# Sequence changes in a minibinder against a recombinase family protein

Recombinases cut and rejoin DNA. The target here was a recombinase family protein, and the sequence shown may be only one of its domains.

Target sequence: MPGQIVGYARVSSTSQNLARQLEALGDVERTFEDHQSGKNRAQRPGLEEALRYLRRGDTLRVASMDRLARSLIDLEQIVSELTAREVTVEFVKERLIFSPDAATDPFVTFQRQLIGAVAELERSLIRERQREGIELAKARGVYTGRARRLTDEQVKYVRAAAADGEPKSKIAAHLGVSRRLVYDVLAGNGAYAAPARTPRPALPAGEEIELPFDEPNQGPR

The site posed a mixed chemical problem. Its center was a greasy surface on target helices, formed by M65, L72, L75, F107, F110, L114, I115, V118, L121 and L125. Charges surrounded it: acidic D66, E94 and E122, and basic R70, K93, R95 and R129. A binder had to cover the greasy part with matching side chains while meeting each charge with a suitable partner.

The starting design was a 91-residue minibinder.

Starting sequence: QEESKIMKMMLRFIAAFKKQLKRIFRLAGSSRDRFDAFRELLIMLNEFQEEARRNGSSVKSIPELFDEFLRRLAKLAKKYRKRKKKKKKRR

The predicted pose of the binder on its target:
Amino acid sequence: MPGQIVGYARVSSTSQNLARQLEALGDVERTFEDHQSGKNRAQRPGLEEALRYLRRGDTLRVASMDRLARSLIDLEQIVSELTAREVTVEFVKERLIFSPDAATDPFVTFQRQLIGAVAELERSLIRERQREGIELAKARGVYTGRARRLTDEQVKYVRAAAADGEPKSKIAAHLGVSRRLVYDVLAGNGAYAAPARTPRPALPAGEEIELPFDEPNQGPR
Amino acid sequence: QEESKIMKMMLRFIAAFKKQLKRIFRLAGSSRDRFDAFRELLIMLNEFQEEARRNGSSVKSIPELFDEFLRRLAKLAKKYRKRKKKKKKRR
């Protein structure tokens, strides 16, 4: 059986945006749509329905990569799932085709491997940024406080007083600490992720994870 | 042997490409910026491939085509360096 060309569109606000995406899709057998809102940006029922509808030999056609995926990791996951099911993915604006079993076209094979490598680099950067944030929080705790973190009893006080509706500024003033520390306790940030903990001085500073690429060490701000 | 020479040139190109990609990703501070940078890269790759096909009878050599692509890649990295500088000034 010949495969179908199936369209997917994702719009945020206007019919003009949808019309332009539909024009870019051209002649397709069926189109699935998602209409994102501020509250439901994570939900993609139209895409989920399209993934259930697609069969081996079909093509999923999308106007551009940012209409299908929200991140490089998301993009790689969707493309890998579809190509593993023998579904072709086409991005019209980028003029890219990700074909199943890309062994027949070296350029398509290169692009597919590139998206996989970029997704892995992105995962490594996210892990490195998380690790650097943890190390900075530990260093700031040791540098600024030297075990000046709140005791378990003080953490209980902060949470109880906030539950009783006391202003955070008064709670901070009562304990002689910054309002940021009070917010960190209430949000469970840093050392105050449940359960409450004391800082560990002299932590090893050299625990880095080997990355697929040479060591990225910049954090996003 | 021509195949061995072409393979060495491709390996050097891949190494330079990987270096610039890593640099662009470090300069692009958010996951959204990195997504956009990769999208621009893929558009540039496709345009380069189409130019090479159209100019298959042109006088440009394979090394000249690789050098031109690497120059375009360096310009993309410069773009994200400028964007990072603007973000620092706004802080």

It addressed the site with two helices. On helix 1, F17, L21 and F25 faced the greasy surface. On helix 2, F35, F38, L42 and L45 continued that contact, while R34, R39 and E50 paired with target E122, E94 and R95. The structures were modelled, and every effect on binding reported below comes from a computed interface score, not from an experiment. Each mutant was compared with the parent, meaning the best design up to that point.

## G29K + F35K + I43N

For the G29K + F35K + I43N mutant, predicted affinity for the target fell sharply relative to the parent, which was kept. In the parent, F35 on helix 2 lay against target M65, D66, A69, S71, L72 and L75, and I43 rested on E94. G29, in the loop between the helices, had no steady contact. The model could not place the mutant dependably. A likely contributor was the charged lysine at position 35, poorly suited to a largely greasy pocket, though the three mutations were not separated.

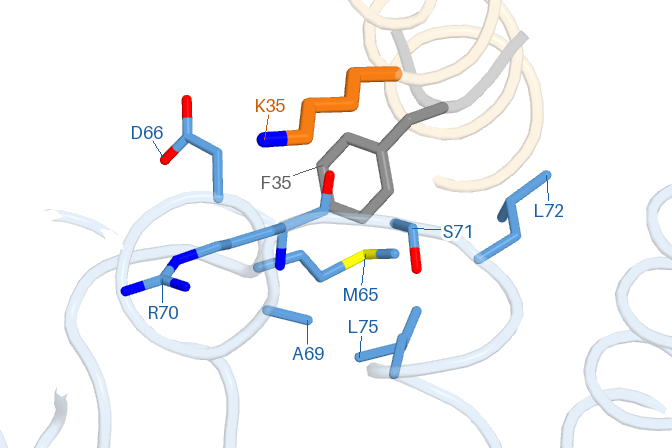
Close-up of F35K laid onto the earlier design's pose, with the old side chain gray, the new one orange, and target residues including M65, D66, L72 and L75 blue. Each close-up shows one of several predicted models, with close polar atoms joined by dashes; the discussion ignores those that don't recur across predictions.

## M10L + G29E

Predicted binding after M10L + G29E was stronger than the parent's, and both mutations were carried forward. Residue 10, on helix 1, had no steady target contact before or after. In the loop, G29 had also lacked one, whereas the backbone of E29 formed a hydrogen bond to target R129. Glutamate's negative charge probably suited the neighborhood of this arginine, but the contribution of M10L remained unknown.

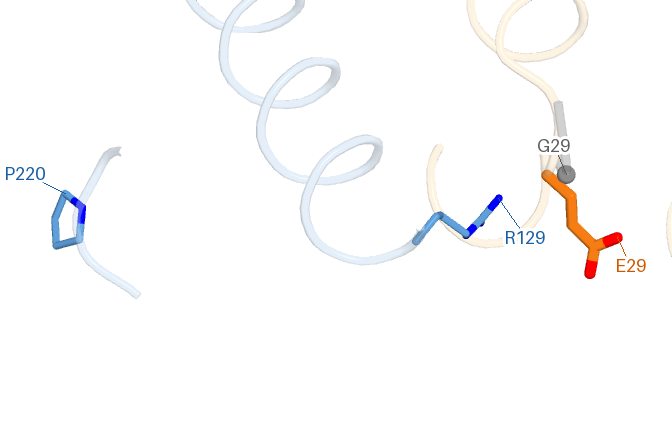
Close-up of G29E with target residues R129 and P220.

## R26Y + N46T

Binding to the target was examined for the R26Y + N46T mutant, and the prediction was parity with the parent, which stayed in place. At the end of helix 1, both R26 and Y26 made only marginal contact with target R129. On helix 2, the N46 side chain had hydrogen-bonded to the backbone of R95; T46 merely grazed E94, R95, L96, F107 and Q111. The pose shifted, and binder K22 gained a salt bridge with target E208, which may have offset the lost hydrogen bond.

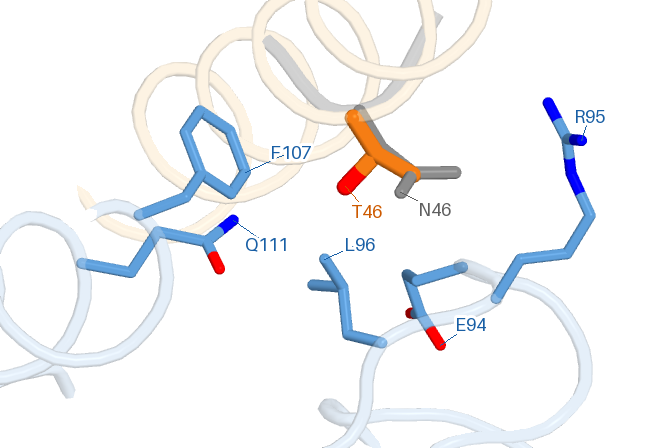
Close-up of N46T, with the old binder laid onto the new pose, and target residues E94, R95, L96, F107 and Q111.

## F13Y + R26Y + N46T

Model output for F13Y + R26Y + N46T indicated severely impaired binding to the target, and the parent was retained. This mutant differed from the previous one only by F13Y, so the predicted drop could be assigned to that mutation in this background. F13, on helix 1, had no steady target contact, and Y13 only brushed F110. Y26 now lay against L125, and binder F66 reached F107 and F110, but F17 lost L114. The added hydroxyl may have been unwelcome in greasy surroundings; the contacts alone do not settle it.

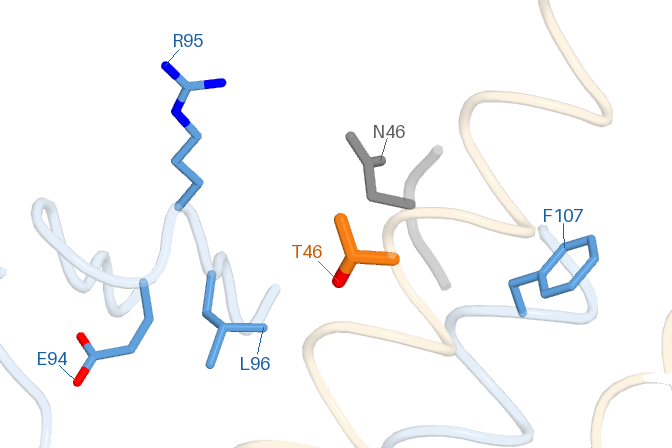
Close-up of N46T in the F13Y + R26Y + N46T mutant, with target residues E94, R95, L96 and F107.

## R32Q + L42K + L45F

The R32Q + L42K + L45F mutant was predicted to be far less able to bind the target than the parent, which was unchanged. All three residues were on helix 2. In the parent, R32 formed a salt bridge with target D66, L42 covered M65 and L96, and L45 sat against F107 and F110. No dependable placement was obtained for the mutant. Lysine at position 42 probably fitted badly because it set a charge against greasy side chains, but the other two mutations could also have contributed.

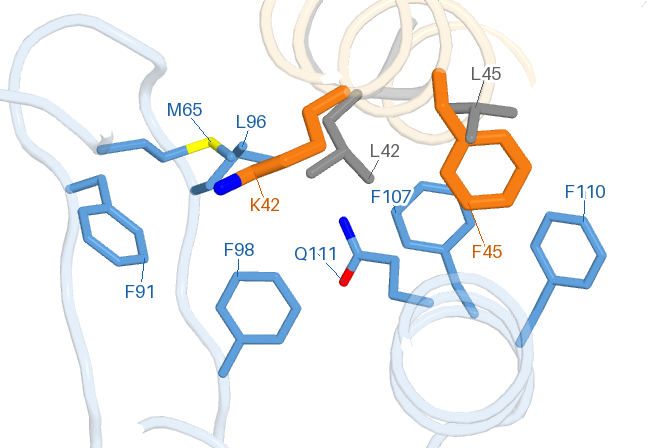
Close-up of L45F and L42K laid onto the earlier design's pose, with target residues including M65, L96, F107 and F110.

## R26A + R34Y + Q49V

For the R26A + R34Y + Q49V mutant, predicted affinity fell far below that of the parent, which was kept. R34, near the start of helix 2, had combined a salt bridge to target E122 with packing on E122 and L125, despite lying close to the like charge of R129. Q49, farther along the helix, had contacted F107, and R26 had touched R129 only lightly. The model did not settle on a reliable interface. Tyrosine could not replace the positive charge facing E122, a plausible but unisolated reason for the loss.

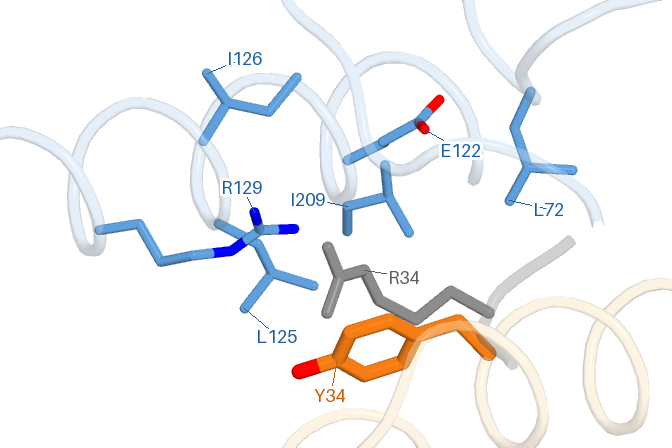
Close-up of R34Y with target residues including L72, E122, L125 and R129.

## F38Y + L42R + N46G

Predicted binding after F38Y + L42R + N46G was much weaker, so none of these helix 2 mutations was adopted. F38 had filled the center of the site, against target L72, L75, L114, I115 and V118. In a different pose, Y38 lay on P106 and F110 instead. R42 also moved to F110, away from M65 and L96, and G46 lost the hydrogen bond to the backbone of R95. Glycine has no side chain with which to make that bond, but its share of the loss could not be separated.

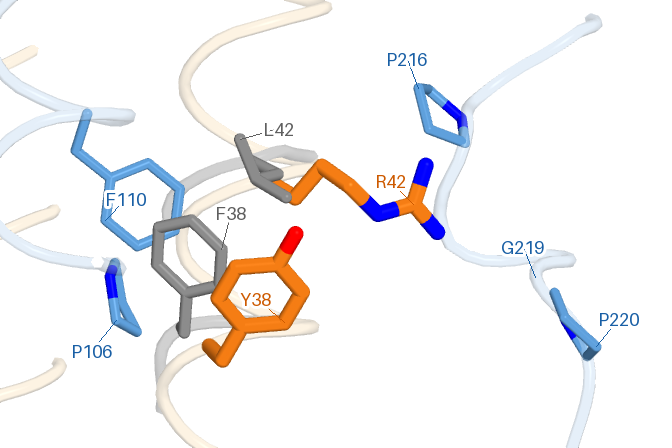
Close-up of F38Y and L42R, with the old binder laid onto the new pose, and target residues including P106 and F110.

## L21I + E29K + R34K

Binding to the target was examined for the L21I + E29K + R34K mutant, and the prediction was a large loss relative to the parent, which remained the reference. On helix 1, I21 held target V118 less firmly than L21 had. In the loop, K29 lost the backbone hydrogen bond to R129. On helix 2, K34 gave up E122 and L125 for I209. The shifted pose gained a salt bridge between binder R39 and target D66 but lost the one from R32. Lysine at position 29 probably suffered from placing positive charge near R129.

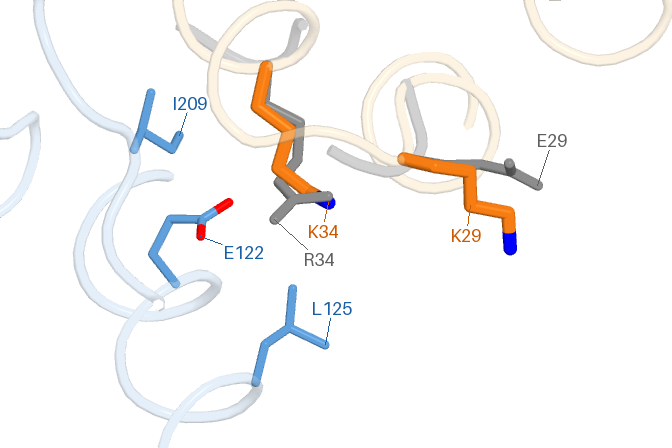
Close-up of R34K and E29K, with the old binder laid onto the new pose, and target residues E122, L125 and I209.

## F35L + N46T

Model output for F35L + N46T indicated essentially unaltered binding to the target, and the parent was retained. On helix 2, F35 had covered a broad patch from M65 to L75, while L35 held only D66 and R70. T46 exchanged the hydrogen bond to the backbone of R95 for one to target Q111. R26 gained packing on L125, but binder D36 came close to the like charge of D66. Leucine was smaller than phenylalanine yet still greasy, which may explain why the change was tolerated.

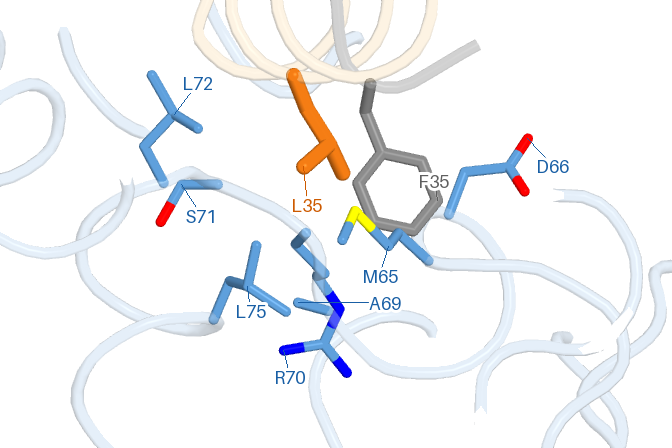
Close-up of F35L with target residues including M65, D66, R70, L72 and L75.

## S31D + R34P

The S31D + R34P mutant was predicted to be far less able to bind the target, and the parent stood. Both residues were near the start of helix 2 and faced target E122: S31 through a hydrogen bond, R34 through a salt bridge and packing. The mutant had no trustworthy modelled placement. Aspartate added negative charge where the target was already negative, while proline removed a positive one, so the pair probably turned attraction into repulsion.

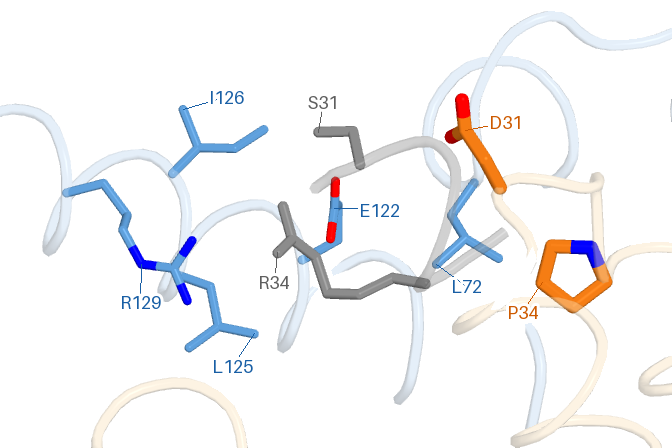
Close-up of R34P and S31D laid onto the earlier design's pose, with target residues including E122, L125 and R129.

## F17L + F35E

For the F17L + F35E mutant, predicted affinity fell steeply relative to the parent, which was kept. F17 on helix 1 had packed against target F110 and L114, and F35 on helix 2 against the patch around M65, L72 and L75. Neither new side chain could be placed with confidence. Glutamate brought charge into a mostly greasy pocket and lay near acidic D66, a likely source of trouble, although F17L was not tested separately.

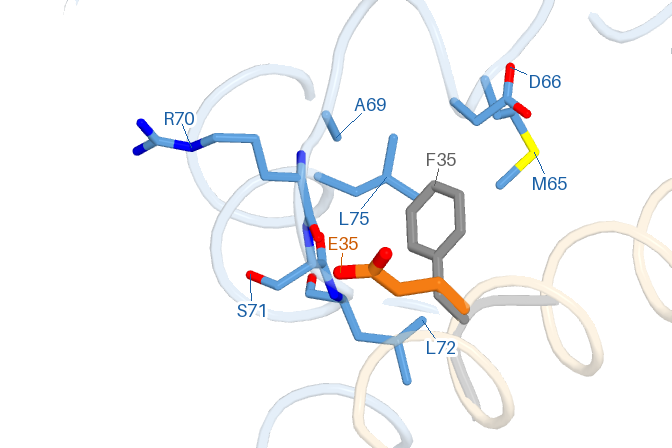
Close-up of F35E laid onto the earlier design's pose, with target residues including M65, D66, L72 and L75.

## F25K + F38I

Predicted binding after F25K + F38I was much weaker than the parent's, and neither mutation was kept. F25 on helix 1 had lain against target L72, V118, L121 and L125; F38 on helix 2 had shared L72 and V118 and also reached L75, L114 and I115. The mutant's interface could not be modelled reliably. Lysine probably paid a price for placing charge on this greasy surface. Isoleucine remained greasy, so its part was less clear.

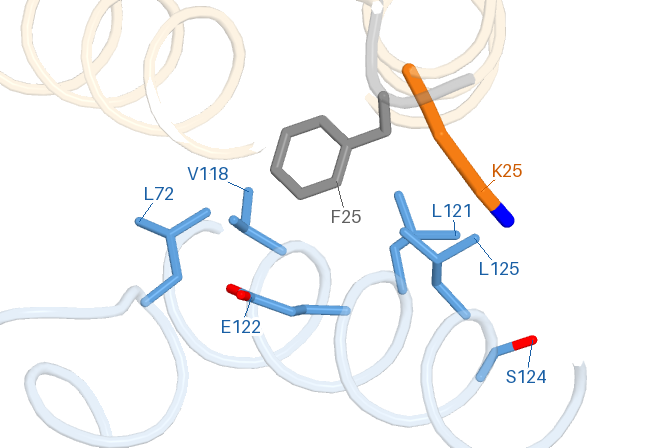
Close-up of F25K with target residues including L72, V118, L121 and L125.

## I14M + R26Y + R39Q

Binding to the target was examined for the I14M + R26Y + R39Q mutant, and the prediction was a gain over the parent. All three mutations were carried forward. On helix 1, M14 reached target F110, where I14 had made no steady contact, and the backbone of Y26 hydrogen-bonded to R129. On helix 2, Q39 replaced a salt bridge to E94 with a hydrogen bond. F38 also reached M65, and the N46 side chain bonded to Q111 and the backbone of E94. Glutamine may have helped by removing a positive charge near K93, but the gain belonged to the combination.

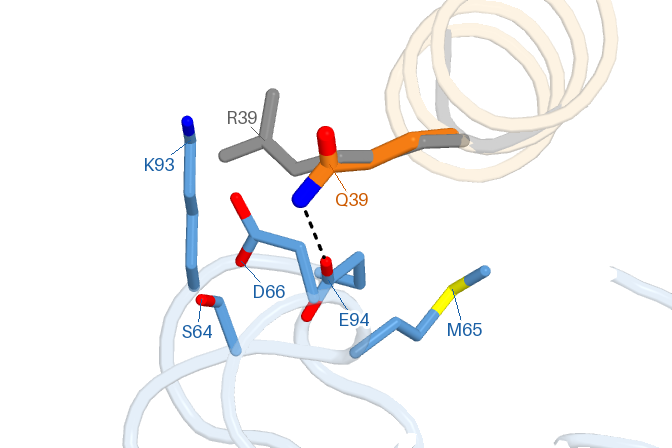
Close-up of R39Q with target residues S64, M65, D66, K93 and E94.

## R32V + R34K + F35L + L42V

Model output for R32V + R34K + F35L + L42V indicated severely impaired binding to the target, so the parent was unchanged. Along helix 2, V32 lost the salt bridge to D66, and K34 still touched E122 but no longer formed a salt bridge with it. L35 kept D66, R70 and S71, and V42 kept M65 and L96. Elsewhere, L21 lost V118, and the backbones of Y26 and E29 lost R129. The weakened charge pairing with E122 was a plausible factor among several.

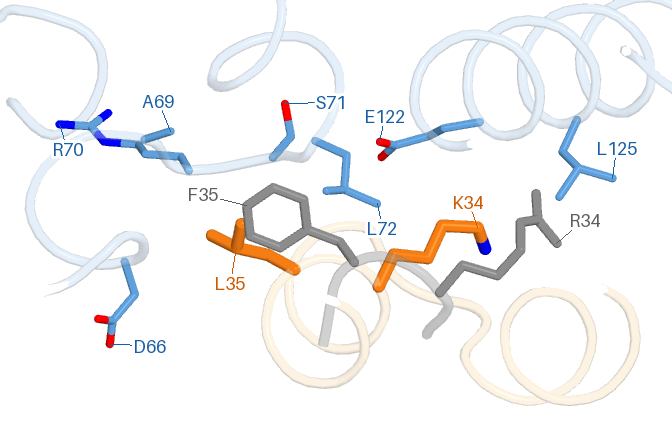
Close-up of F35L and R34K with target residues including D66, R70, L72 and E122.

## F25L + S31A + F35L + R53S

The F25L + S31A + F35L + R53S mutant was predicted to be better able to bind the target than the parent, and all four mutations were carried forward. L25 on helix 1 kept L72, V118 and L121 but gave up L125. On helix 2, A31 exchanged its hydrogen bond with E122 for packing on S71, L35 held D66 and R70, and S53 lost a salt bridge to D105. R34 gained L72, and F38 gained L75. Leucine's greasy character suited positions 25 and 35, but with several contacts lost, the interface did not fully explain the gain.

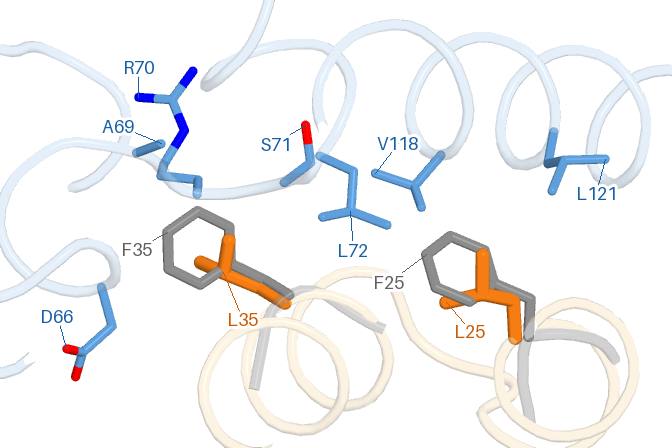
Close-up of F35L and F25L, with the old binder laid onto the new pose, and target residues including D66, R70, L72, V118 and L121.

## R32E + N46T + E47D

For the R32E + N46T + E47D mutant, predicted affinity stayed about level with the parent, which was retained. On helix 2, E32 lost the salt bridge to D66 and only skimmed R70. T46 kept the hydrogen bond to the backbone of E94 but lost Q111. D47 formed a salt bridge with R95, which E47 had barely met. That new charge pair may have compensated for the one lost at position 32.

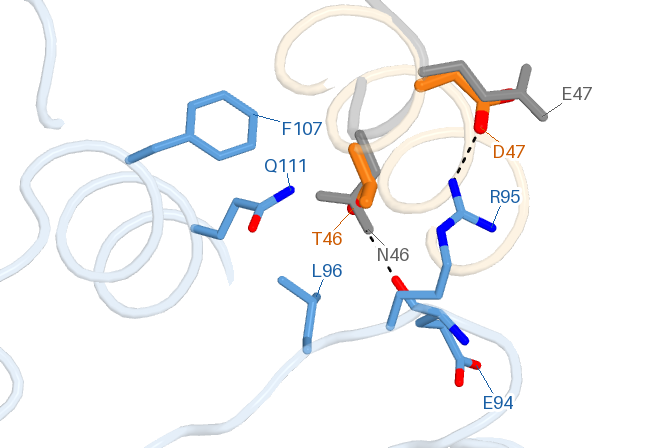
Close-up of N46T and E47D with target residues E94, R95, L96, F107 and Q111.

## N46F + E47P + R71V

Predicted binding after N46F + E47P + R71V was much weaker, and the parent was kept. On helix 2, F46 packed on target E94 and R95 but lost the hydrogen bonds to Q111 and the backbone of E94. P47 lost its slight contact with R95, and residue 71 on helix 3 had no steady contact either way. Binder I43 also lost E94. Phenylalanine could not supply the side-chain hydrogen bonds made by asparagine, one probable reason among the combined changes.

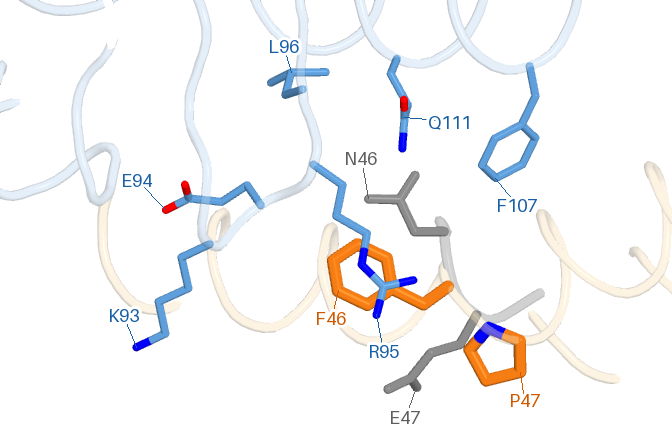
Close-up of N46F and E47P with target residues including E94, R95, F107 and Q111.

## The best design

The best design overall was the F25L + S31A + F35L + R53S mutant, which also carried M10L, G29E, I14M, R26Y and R39Q. Its predicted binding was far stronger than that of the starting design, and its modelled interface was confident.

Best sequence: QEESKIMKMLLRFMAAFKKQLKRILYLAESARDRLDAFQELLIMLNEFQEEASRNGSSVKSIPELFDEFLRRLAKLAKKYRKRKKKKKKRR

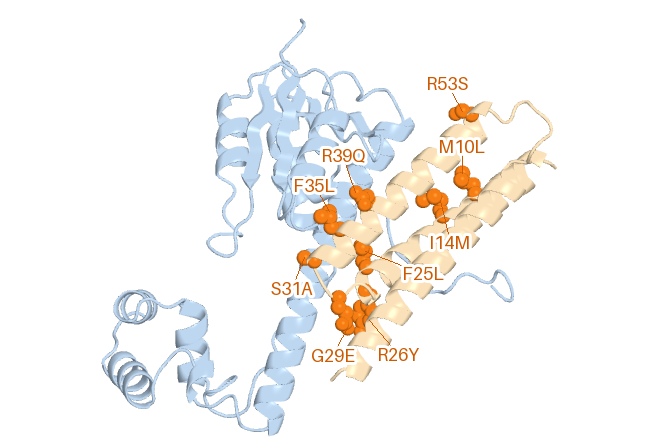
The whole final complex, with the target pale blue, the binder pale orange, and the side chains that differ from the start shown as orange spheres.

## What this target wants from a binder

The predictions favor a continuous greasy face across both binder helices. F17, L21 and L25 on helix 1, with F38, L42 and L45 on helix 2, cover the target surface from M65 and L72 to F110 and V118. Leucine was accepted at positions 25 and 35 in the best design. Lysine at 25, 35 or 42, glutamate at 35, and arginine at 42 appeared only in mutants with large predicted losses. Greasy replacements were not automatically safe either: F17L, L21I, F38I, L42V and L45F all occurred in losing combinations, so their individual effects remain open.

Around that face, charge matters. The predictions favor arginine at position 34, opposite target E122; tyrosine, lysine and proline there all accompanied large losses, though never alone. Near R129, glutamate at position 29 looks preferable to lysine. R32 pairs with D66, but the level result for R32E beside E47D suggests that this contact can be replaced. Glutamine at 39 suits E94 and the neighboring K93, and E50 pairs with R95 in the best design, although position 50 was never varied.

At position 46, a side chain capable of hydrogen bonding is favored: asparagine is the best supported, threonine was tolerated in several combinations, and glycine and phenylalanine appeared only in losing ones. The clearest single warning is F13Y, whose addition alone turned a level prediction into a large loss. Even a position without steady target contact can therefore matter, and is best changed cautiously.